# Comparing variants of an antibody Fv against a bacterial globin

The target was a globin from Betaproteobacteria: MSNIAQRLGREVIDTVSRQFYAQIRVHPRLAPIFAVVHDWPQHEAHISHFWWTVLGGDAYLDNQYNVARKHLDIGVTPALVDEWLALFEPVVRQHVVSPDADEWLRKARMIGQSIALMNTPLD

The starting Fv, with its heavy and light chains each numbered sequentially: VH: QVQLVQSGAEVKKPGASVKVSCKASGYTDDFAVMHWVRQAPGQGLEWMGRINIENGRTKYAPRLQDRVTMTRDTSTSTVYMELSSLRSEDTAVYYCARLELYRFEYMYWGQGTTVTVSS VL: DVVMTQSPLSLPVTLGQPASISCKSSQSLVEKNGLTFLNWFQQRPGQSPRRLIYEVSRRSSGVPDRFSGSGSGTDFTLKISRVEAEDVGVYYCMQDLQLPVTFGQGTRLEIK

Here is the predicted structure of the unmutated complex.
Amino acid sequence: MSNIAQRLGREVIDTVSRQFYAQIRVHPRLAPIFAVVHDWPQHEAHISHFWWTVLGGDAYLDNQYNVARKHLDIGVTPALVDEWLALFEPVVRQHVVSPDADEWLRKARMIGQSIALMNTPLD
Amino acid sequence: QVQLVQSGAEVKKPGASVKVSCKASGYTDDFAVMHWVRQAPGQGLEWMGRINIENGRTKYAPRLQDRVTMTRDTSTSTVYMELSSLRSEDTAVYYCARLELYRFEYMYWGQGTTVTVSS
Amino acid sequence: DVVMTQSPLSLPVTLGQPASISCKSSQSLVEKNGLTFLNWFQQRPGQSPRRLIYEVSRRSSGVPDRFSGSGSGTDFTLKISRVEAEDVGVYYCMQDLQLPVTFGQGTRLEIK
Repeated sequence: MSNIAQRLGREVIDTVSRQFYAQIRVHPRLAPIFAVVHDWPQHEAHISHFWWTVLGGDAYLDNQYNVARKHLDIGVTPALVDEWLALFEPVVRQHVVSPDADEWLRKARMIGQSIALMNTPLD
Repeated sequence: QVQLVQSGAEVKKPGASVKVSCKASGYTDDFAVMHWVRQAPGQGLEWMGRINIENGRTKYAPRLQDRVTMTRDTSTSTVYMELSSLRSEDTAVYYCARLELYRFEYMYWGQGTTVTVSS
Repeated sequence: DVVMTQSPLSLPVTLGQPASISCKSSQSLVEKNGLTFLNWFQQRPGQSPRRLIYEVSRRSSGVPDRFSGSGSGTDFTLKISRVEAEDVGVYYCMQDLQLPVTFGQGTRLEIK
């Protein structure tokens, strides 16, 4: 039984990652979050690997998630997560058809909600 | 495969404190939340709170907020739950449960720690 | 607090037959992005709970496909298509949209 990662292949996931971060780099509120990135191809390769594993693929790089997560940890608010998701959805849908696109975006929304929850002040 | 191993059973007197540990092994990152849930004898499940394993941020059930403290030690992959000012109604099995925040199909439970509060 | 109400509280089932458990929440469990924060747990006799279902209908890793979840808003159902002896235990629904996290009172499934 194939998973989304196997159905899409690494090239499609790489394309989505590359196009998404090209839009991030010019986004007025999201671009500053990523100002510390100096090797975009390497960053994009790690993000592609992250999505590959989220979508069911076997890991092919070491420690990729913590690197990607570390870059997202710099003060992301619930409003920024909403903007991130709004930017990500059209990119996924340009390259992936339903139902796989819908499932990928559902996972992205769950991750975005988890990041927003992690950054909520102590109650 | 992730495993959660909790500290052993405890017998305490009213007014004392208990600190239960939950050690994780087999995981690959800290993007996870550890929940604590208790179950009094013959009763259902009661959520006590949660701790973000990566940053240590906590949220507690309002009924327990002034008596519960959760901490973590990332160097030993261990989470602690401390409940103070114990009462007989705190007698329960205490469970840790780890939720993976990027692989939502994975959730892991410790074996439970029996805490008995008796005079 | 969001109240989670299960029915039935006791469910005797003939081995090999289907079982169905209802859960109702006092408030909608749908958040602004369309995710629904409803989960199902199983606790076998003498064991820790384990999660069967998250996000209404998604099976946790290692959960057999005879377990399915459905529902929306405030009304949810867990179904077991063919009950096996190992399914004996207590089943809980749970919401984690609002704090405190709350569980239903449990449904005891027994083989009759």

Every structure and every effect on binding described here was predicted by computer, and none was measured.

1. The first candidate combined heavy R57K with light K32Y. In the starting Fv, heavy R57 in CDR-H2 rested against target L122, and light K32 in CDR-L1 formed a salt bridge with target D82. The pair underperformed in silico and was dropped. No reliable pose emerged, so the new contacts were unknown. Removing the positive charge opposite D82 may have hurt, but neither mutation could be blamed individually.

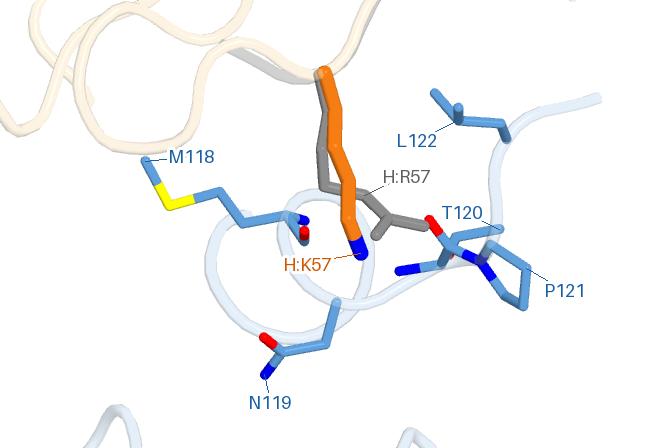
Heavy R57K, overlaid on the parent's pose near target M118 to L122, with the old side chain in gray, the new one in orange and target residues in blue. The close-ups each come from a single predicted structure, whose polar contacts are dashed; the discussion ignores those that don't recur across predictions.

2. Light R58K changed a CDR-L2 arginine that formed a salt bridge with target E103 while lying against the like-charged target R106. Predicted binding was weaker, and the starting Fv remained the parent sequence. This candidate could not be placed on the globin with confidence either, leaving no contacts to explain the cost of a swap that preserved the charge.

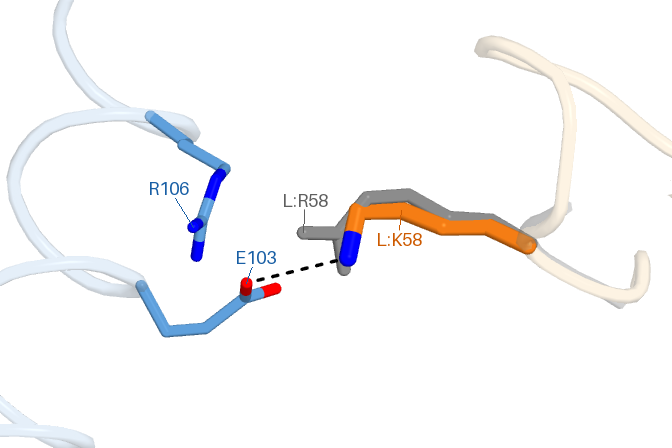
Light R58K beside target E103 and R106.

3. Next came heavy E54L with light N33R. Heavy E54 in CDR-H2 made a salt bridge with target R69 but sat near the acidic target D73, while light N33 in CDR-L1 touched target R109 and shared a backbone hydrogen bond with it. The candidate came out ahead in the prediction and became the parent sequence. Heavy L54 nestled against target R69, L72 and M118. Light R33 kept the backbone bond and added a salt bridge to target D82 and a hydrogen bond to target Q113. Leucine plausibly suited its greasy neighbors and relieved the repulsion from D73, although either mutation could have supplied the gain.

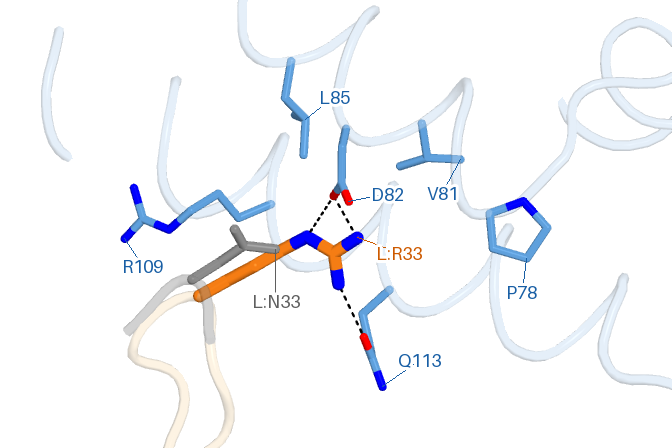
Light N33R among target P78, V81, D82, L85, R109 and Q113.

4. Light Y54N/R58K replaced a framework tyrosine that leaned on target M110, along with the arginine beside target E103 and R106. Predicted binding was about the same, and neither mutation was kept. Light N54 only grazed R106, while light K58 reproduced the arginine's contacts. Elsewhere, gains such as a hydrogen bond from heavy D30 to target N66 may have offset losses such as the contact between light F37 and target Q113. Lysine at light 58 thus appeared tolerable in this setting, unlike in candidate 2.

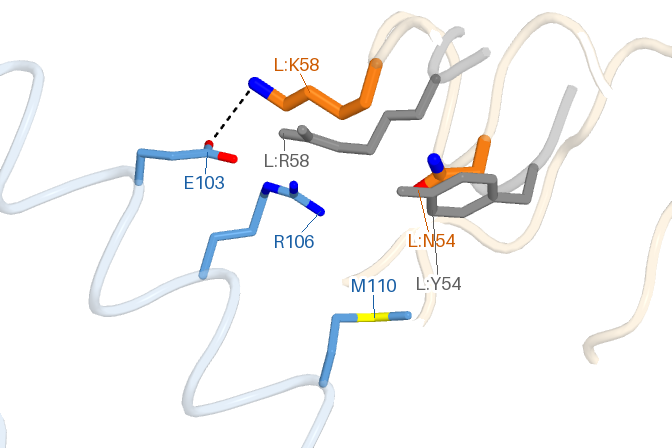
Light Y54N/R58K with target E103, R106 and M110.

5. Heavy F31Y added a hydroxyl to a CDR-H1 ring that touched target A68, S114, I115 and M118. The calculation showed no real preference, so the parent sequence stood. The tyrosine hydrogen-bonded to target N66 and lay against N66, A68, R69 and M118, but no longer met S114 or I115. It seemed to have traded one set of contacts for another of similar value.

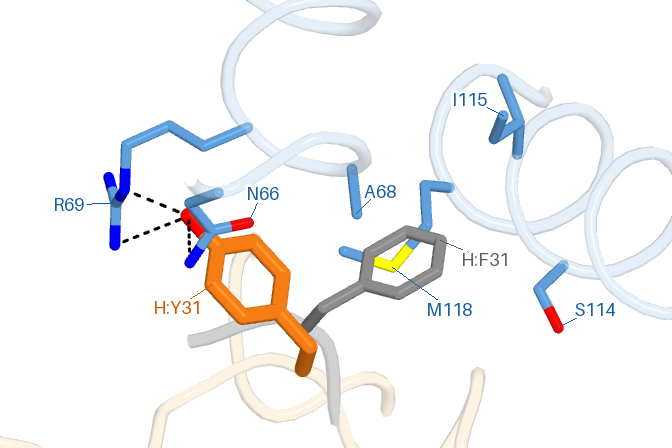
Heavy F31Y with target N66, A68, R69, S114, I115 and M118.

6. Heavy F31L put a smaller, aliphatic side chain in place of the same ring between target A68, S114, I115 and M118. The mutation was expected to reduce affinity and was set aside. Leucine reached only A68 and M118. Tyrosine had also given up S114 and I115 but had found other partners, which suggested that this position needed the reach of an aromatic ring.

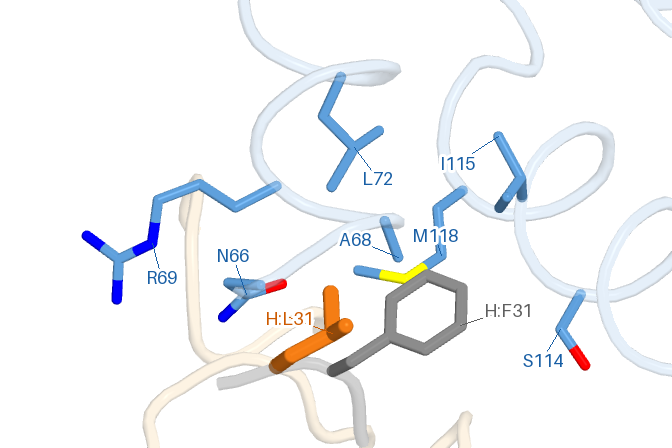
Heavy F31L near target residues including A68, S114, I115 and M118.

7. This candidate paired heavy F104Y with light R58E. Heavy F104 in CDR-H3 sat on target M110, and light R58 lay by target E103 and R106. The result was roughly level with the parent sequence in silico, and neither change was carried forward. Heavy Y104 stayed on M110 and gained a hydrogen bond to target S114. Light E58 formed a salt bridge with R106 but now faced a like charge in E103. With opposite charges side by side on the target, the reversal probably just exchanged the attractive and repulsive partners, though the mutations could also have offset each other.

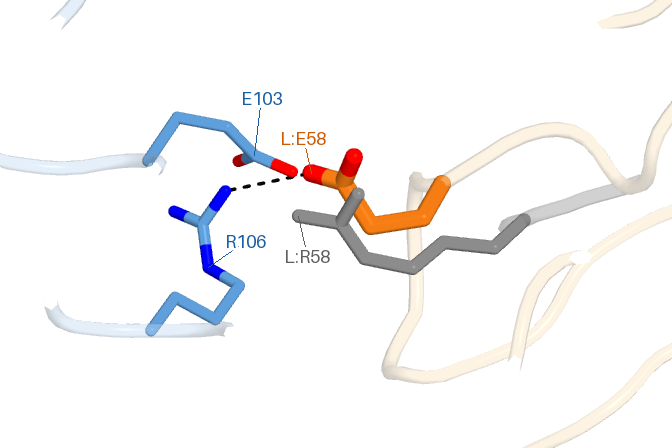
Light R58E next to target E103 and R106.

8. Heavy N55R lengthened a CDR-H2 residue that hydrogen-bonded to the backbone of target M118. Predicted affinity was essentially unchanged, and the asparagine stayed. Arginine instead lay against target L72 and hydrogen-bonded to target N119, which apparently made up for the lost bond without adding more.

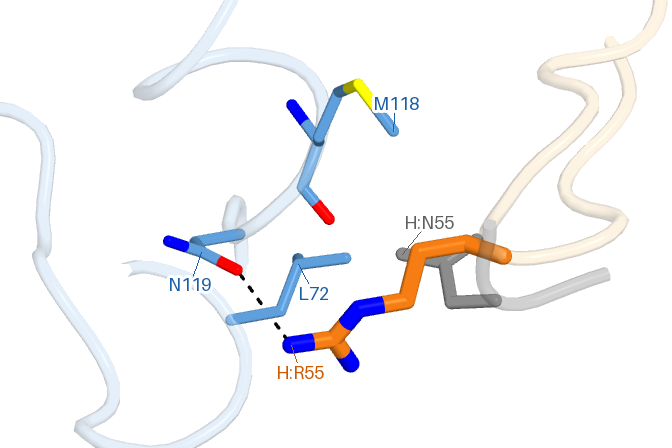
Heavy N55R with target L72, M118 and N119.

9. In the same loop, heavy N52L replaced an asparagine that rested on target M118. This candidate outperformed the parent sequence in silico and took its place. Leucine contacted both target L117 and M118, and elsewhere light R33 picked up a hydrogen bond to the backbone of target P78. The likely reason was a closer chemical match: an amide pays to shed water against nonpolar side chains, whereas the similarly sized leucine benefits from being buried there.

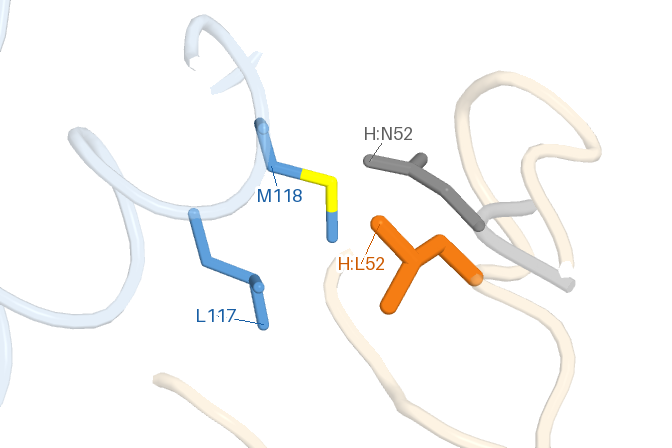
Heavy N52L beside target L117 and M118.

10. Light R33Y revisited the arginine introduced in candidate 3, which had a salt bridge to target D82 and hydrogen bonds with target P78, R109 and Q113. The calculation favored the tyrosine, and it joined heavy L52 and L54 in the parent sequence. Light Y33 hydrogen-bonded to D82 and lay against target L85 and R109. Light E31 also gained a hydrogen bond to Q113, while light Y54 lost touch with target M110. A ring that covered nonpolar surface and still offered D82 a hydroxyl may have been worth more than a flexible side chain's salt bridge.

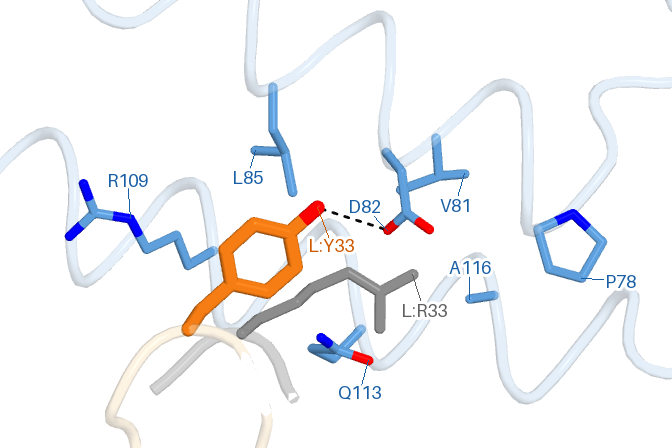
Light R33Y among target P78, V81, D82, L85, R109, Q113 and A116.

11. Heavy L54D/R103F altered both CDR-H2 and CDR-H3. Heavy L54 touched target A68, R69, L72 and M118, with a backbone hydrogen bond to R69, and heavy R103 leaned on target V54. The candidate came out behind in the prediction and was discarded. Heavy D54 formed a salt bridge with R69 and still met M118, but lost A68 and L72. Heavy F103 contacted target T53 and V54, and the bond from heavy D30 to target N66 disappeared. Like candidate 3, this suggested that nonpolar contact mattered more than charge pairing at heavy 54, though neither comparison isolated that position.

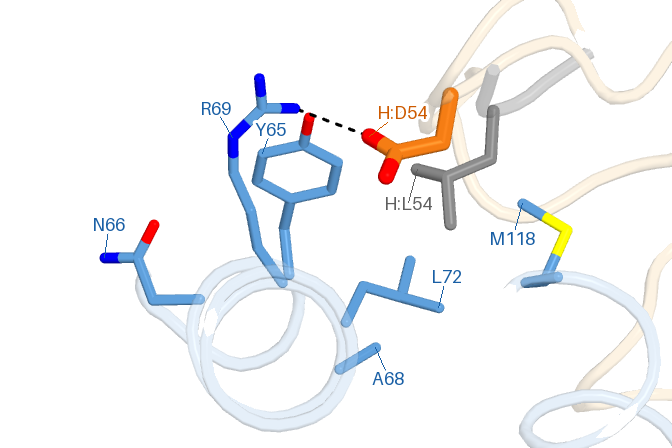
Heavy L54D with target Y65, N66, A68, R69, L72 and M118.

12. Heavy R57S/L101F shrank one side chain and enlarged another. By now heavy R57 hydrogen-bonded to the backbone of target M118 and T120 as well as touching target L122, while heavy L101 in CDR-H3 sat against target S114. The combination was disfavored by the calculation, leaving the parent sequence unchanged. Heavy S57 merely brushed L122, and heavy F101 reached M118 in addition to S114. Heavy D30 and Y102 lost their hydrogen bonds to target N66, and heavy Y102 also lost its bond to the backbone of target V67. Serine was probably too short to stand in for arginine, and the bulkier ring may have shifted its neighbors.

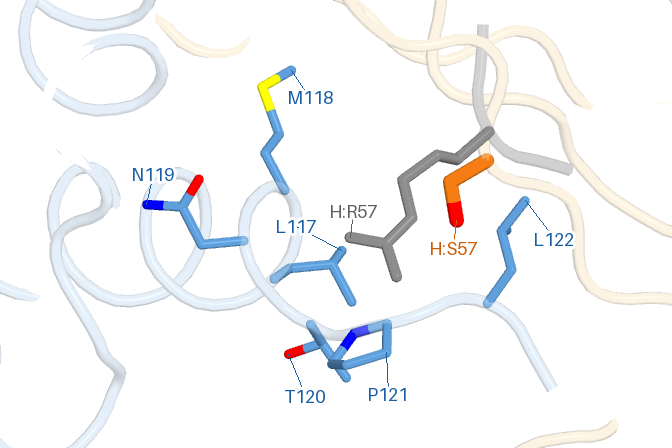
Heavy R57S alongside target L117 to L122.

13. Heavy F104P removed the CDR-H3 ring that lay across target M110 and I111. Binding was predicted to be weaker, so the phenylalanine was retained. Proline scarcely reached M110, and heavy Y102 no longer rested on target V67. The mutation likely left a hydrophobic patch uncovered, and proline's constrained backbone may also have distorted the loop.

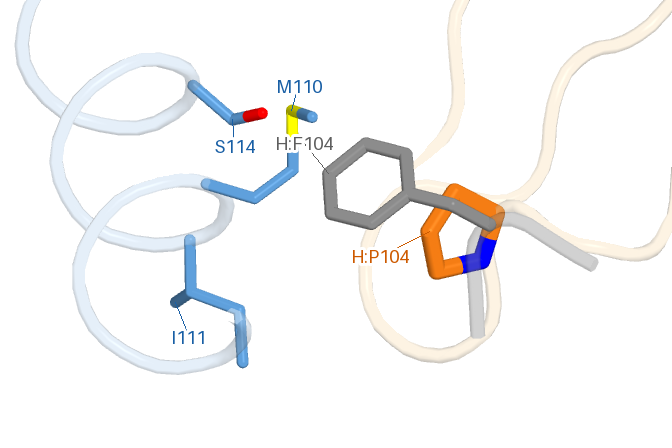
Heavy F104P with target M110, I111 and S114.

14. Light E31N swapped a CDR-L1 glutamate that hydrogen-bonded to target Q113 for a shorter, neutral residue. It came out about even in the prediction and was not adopted. Asparagine made a hydrogen bond to the same glutamine, and light F37 and E55 came into contact with target M110. Because Q113 is uncharged, a neutral polar partner seemed to serve as well as an acid.

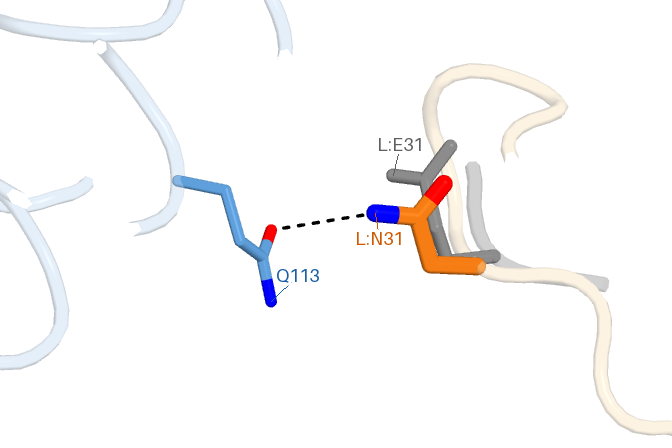
Light E31N beside target Q113.

15. Heavy R57L changed only the arginine that bonded to the backbone of target M118 and T120 and lay against target L122. It underperformed in silico and was not kept. Leucine preserved the contact with L122, but its side chain could make no hydrogen bonds. Those bonds therefore looked important, consistent with the serine and lysine candidates, although each of those carried a second mutation.

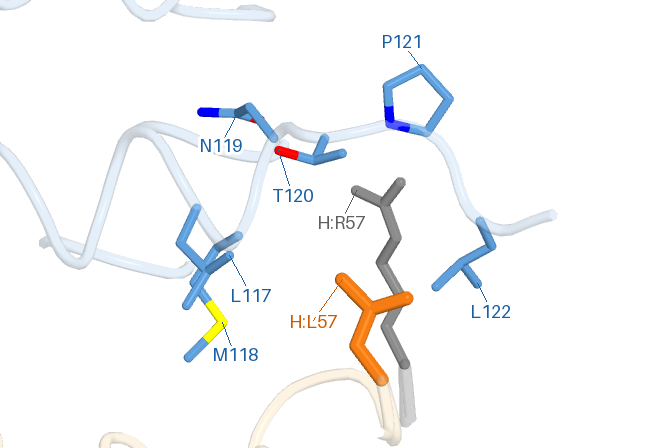
Heavy R57L alongside target L117 to L122.

The best design overall was candidate 10, which differed from the start by heavy N52L/E54L and light N33Y. It came out far ahead of the starting Fv in the prediction, with an interface modelled at moderate confidence.

Its sequence was: VH: QVQLVQSGAEVKKPGASVKVSCKASGYTDDFAVMHWVRQAPGQGLEWMGRILILNGRTKYAPRLQDRVTMTRDTSTSTVYMELSSLRSEDTAVYYCARLELYRFEYMYWGQGTTVTVSS VL: DVVMTQSPLSLPVTLGQPASISCKSSQSLVEKYGLTFLNWFQQRPGQSPRRLIYEVSRRSSGVPDRFSGSGSGTDFTLKISRVEAEDVGVYYCMQDLQLPVTFGQGTRLEIK

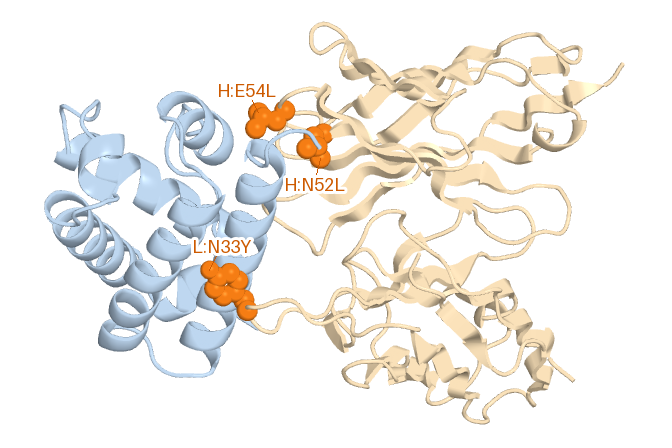
The final complex, with the target in pale blue, the Fv in pale orange and the side chains that differ from the start as orange spheres.

Against this globin, the predictions favored nonpolar contact with the helices, edged by hydrogen bonds. On the heavy chain, that meant leucine at 52, and probably at 54, to cover target L72, L117 and M118. It also meant aromatic rings at heavy 31, near target A68 and M118, and at heavy 104, on target M110. Heavy 57 did best as an arginine reaching the target backbone at M118 and T120.

On the light chain, the predictions favored tyrosine at 33 against target D82, L85 and R109, and accepted either glutamate or asparagine at light 31 opposite target Q113. Light 58, facing mixed charges, gave no consistent preference. The changes to avoid were leucine at heavy 31, proline at heavy 104, loss of the arginine at heavy 57 and, less certainly, an acid at heavy 54, even with a salt bridge on offer.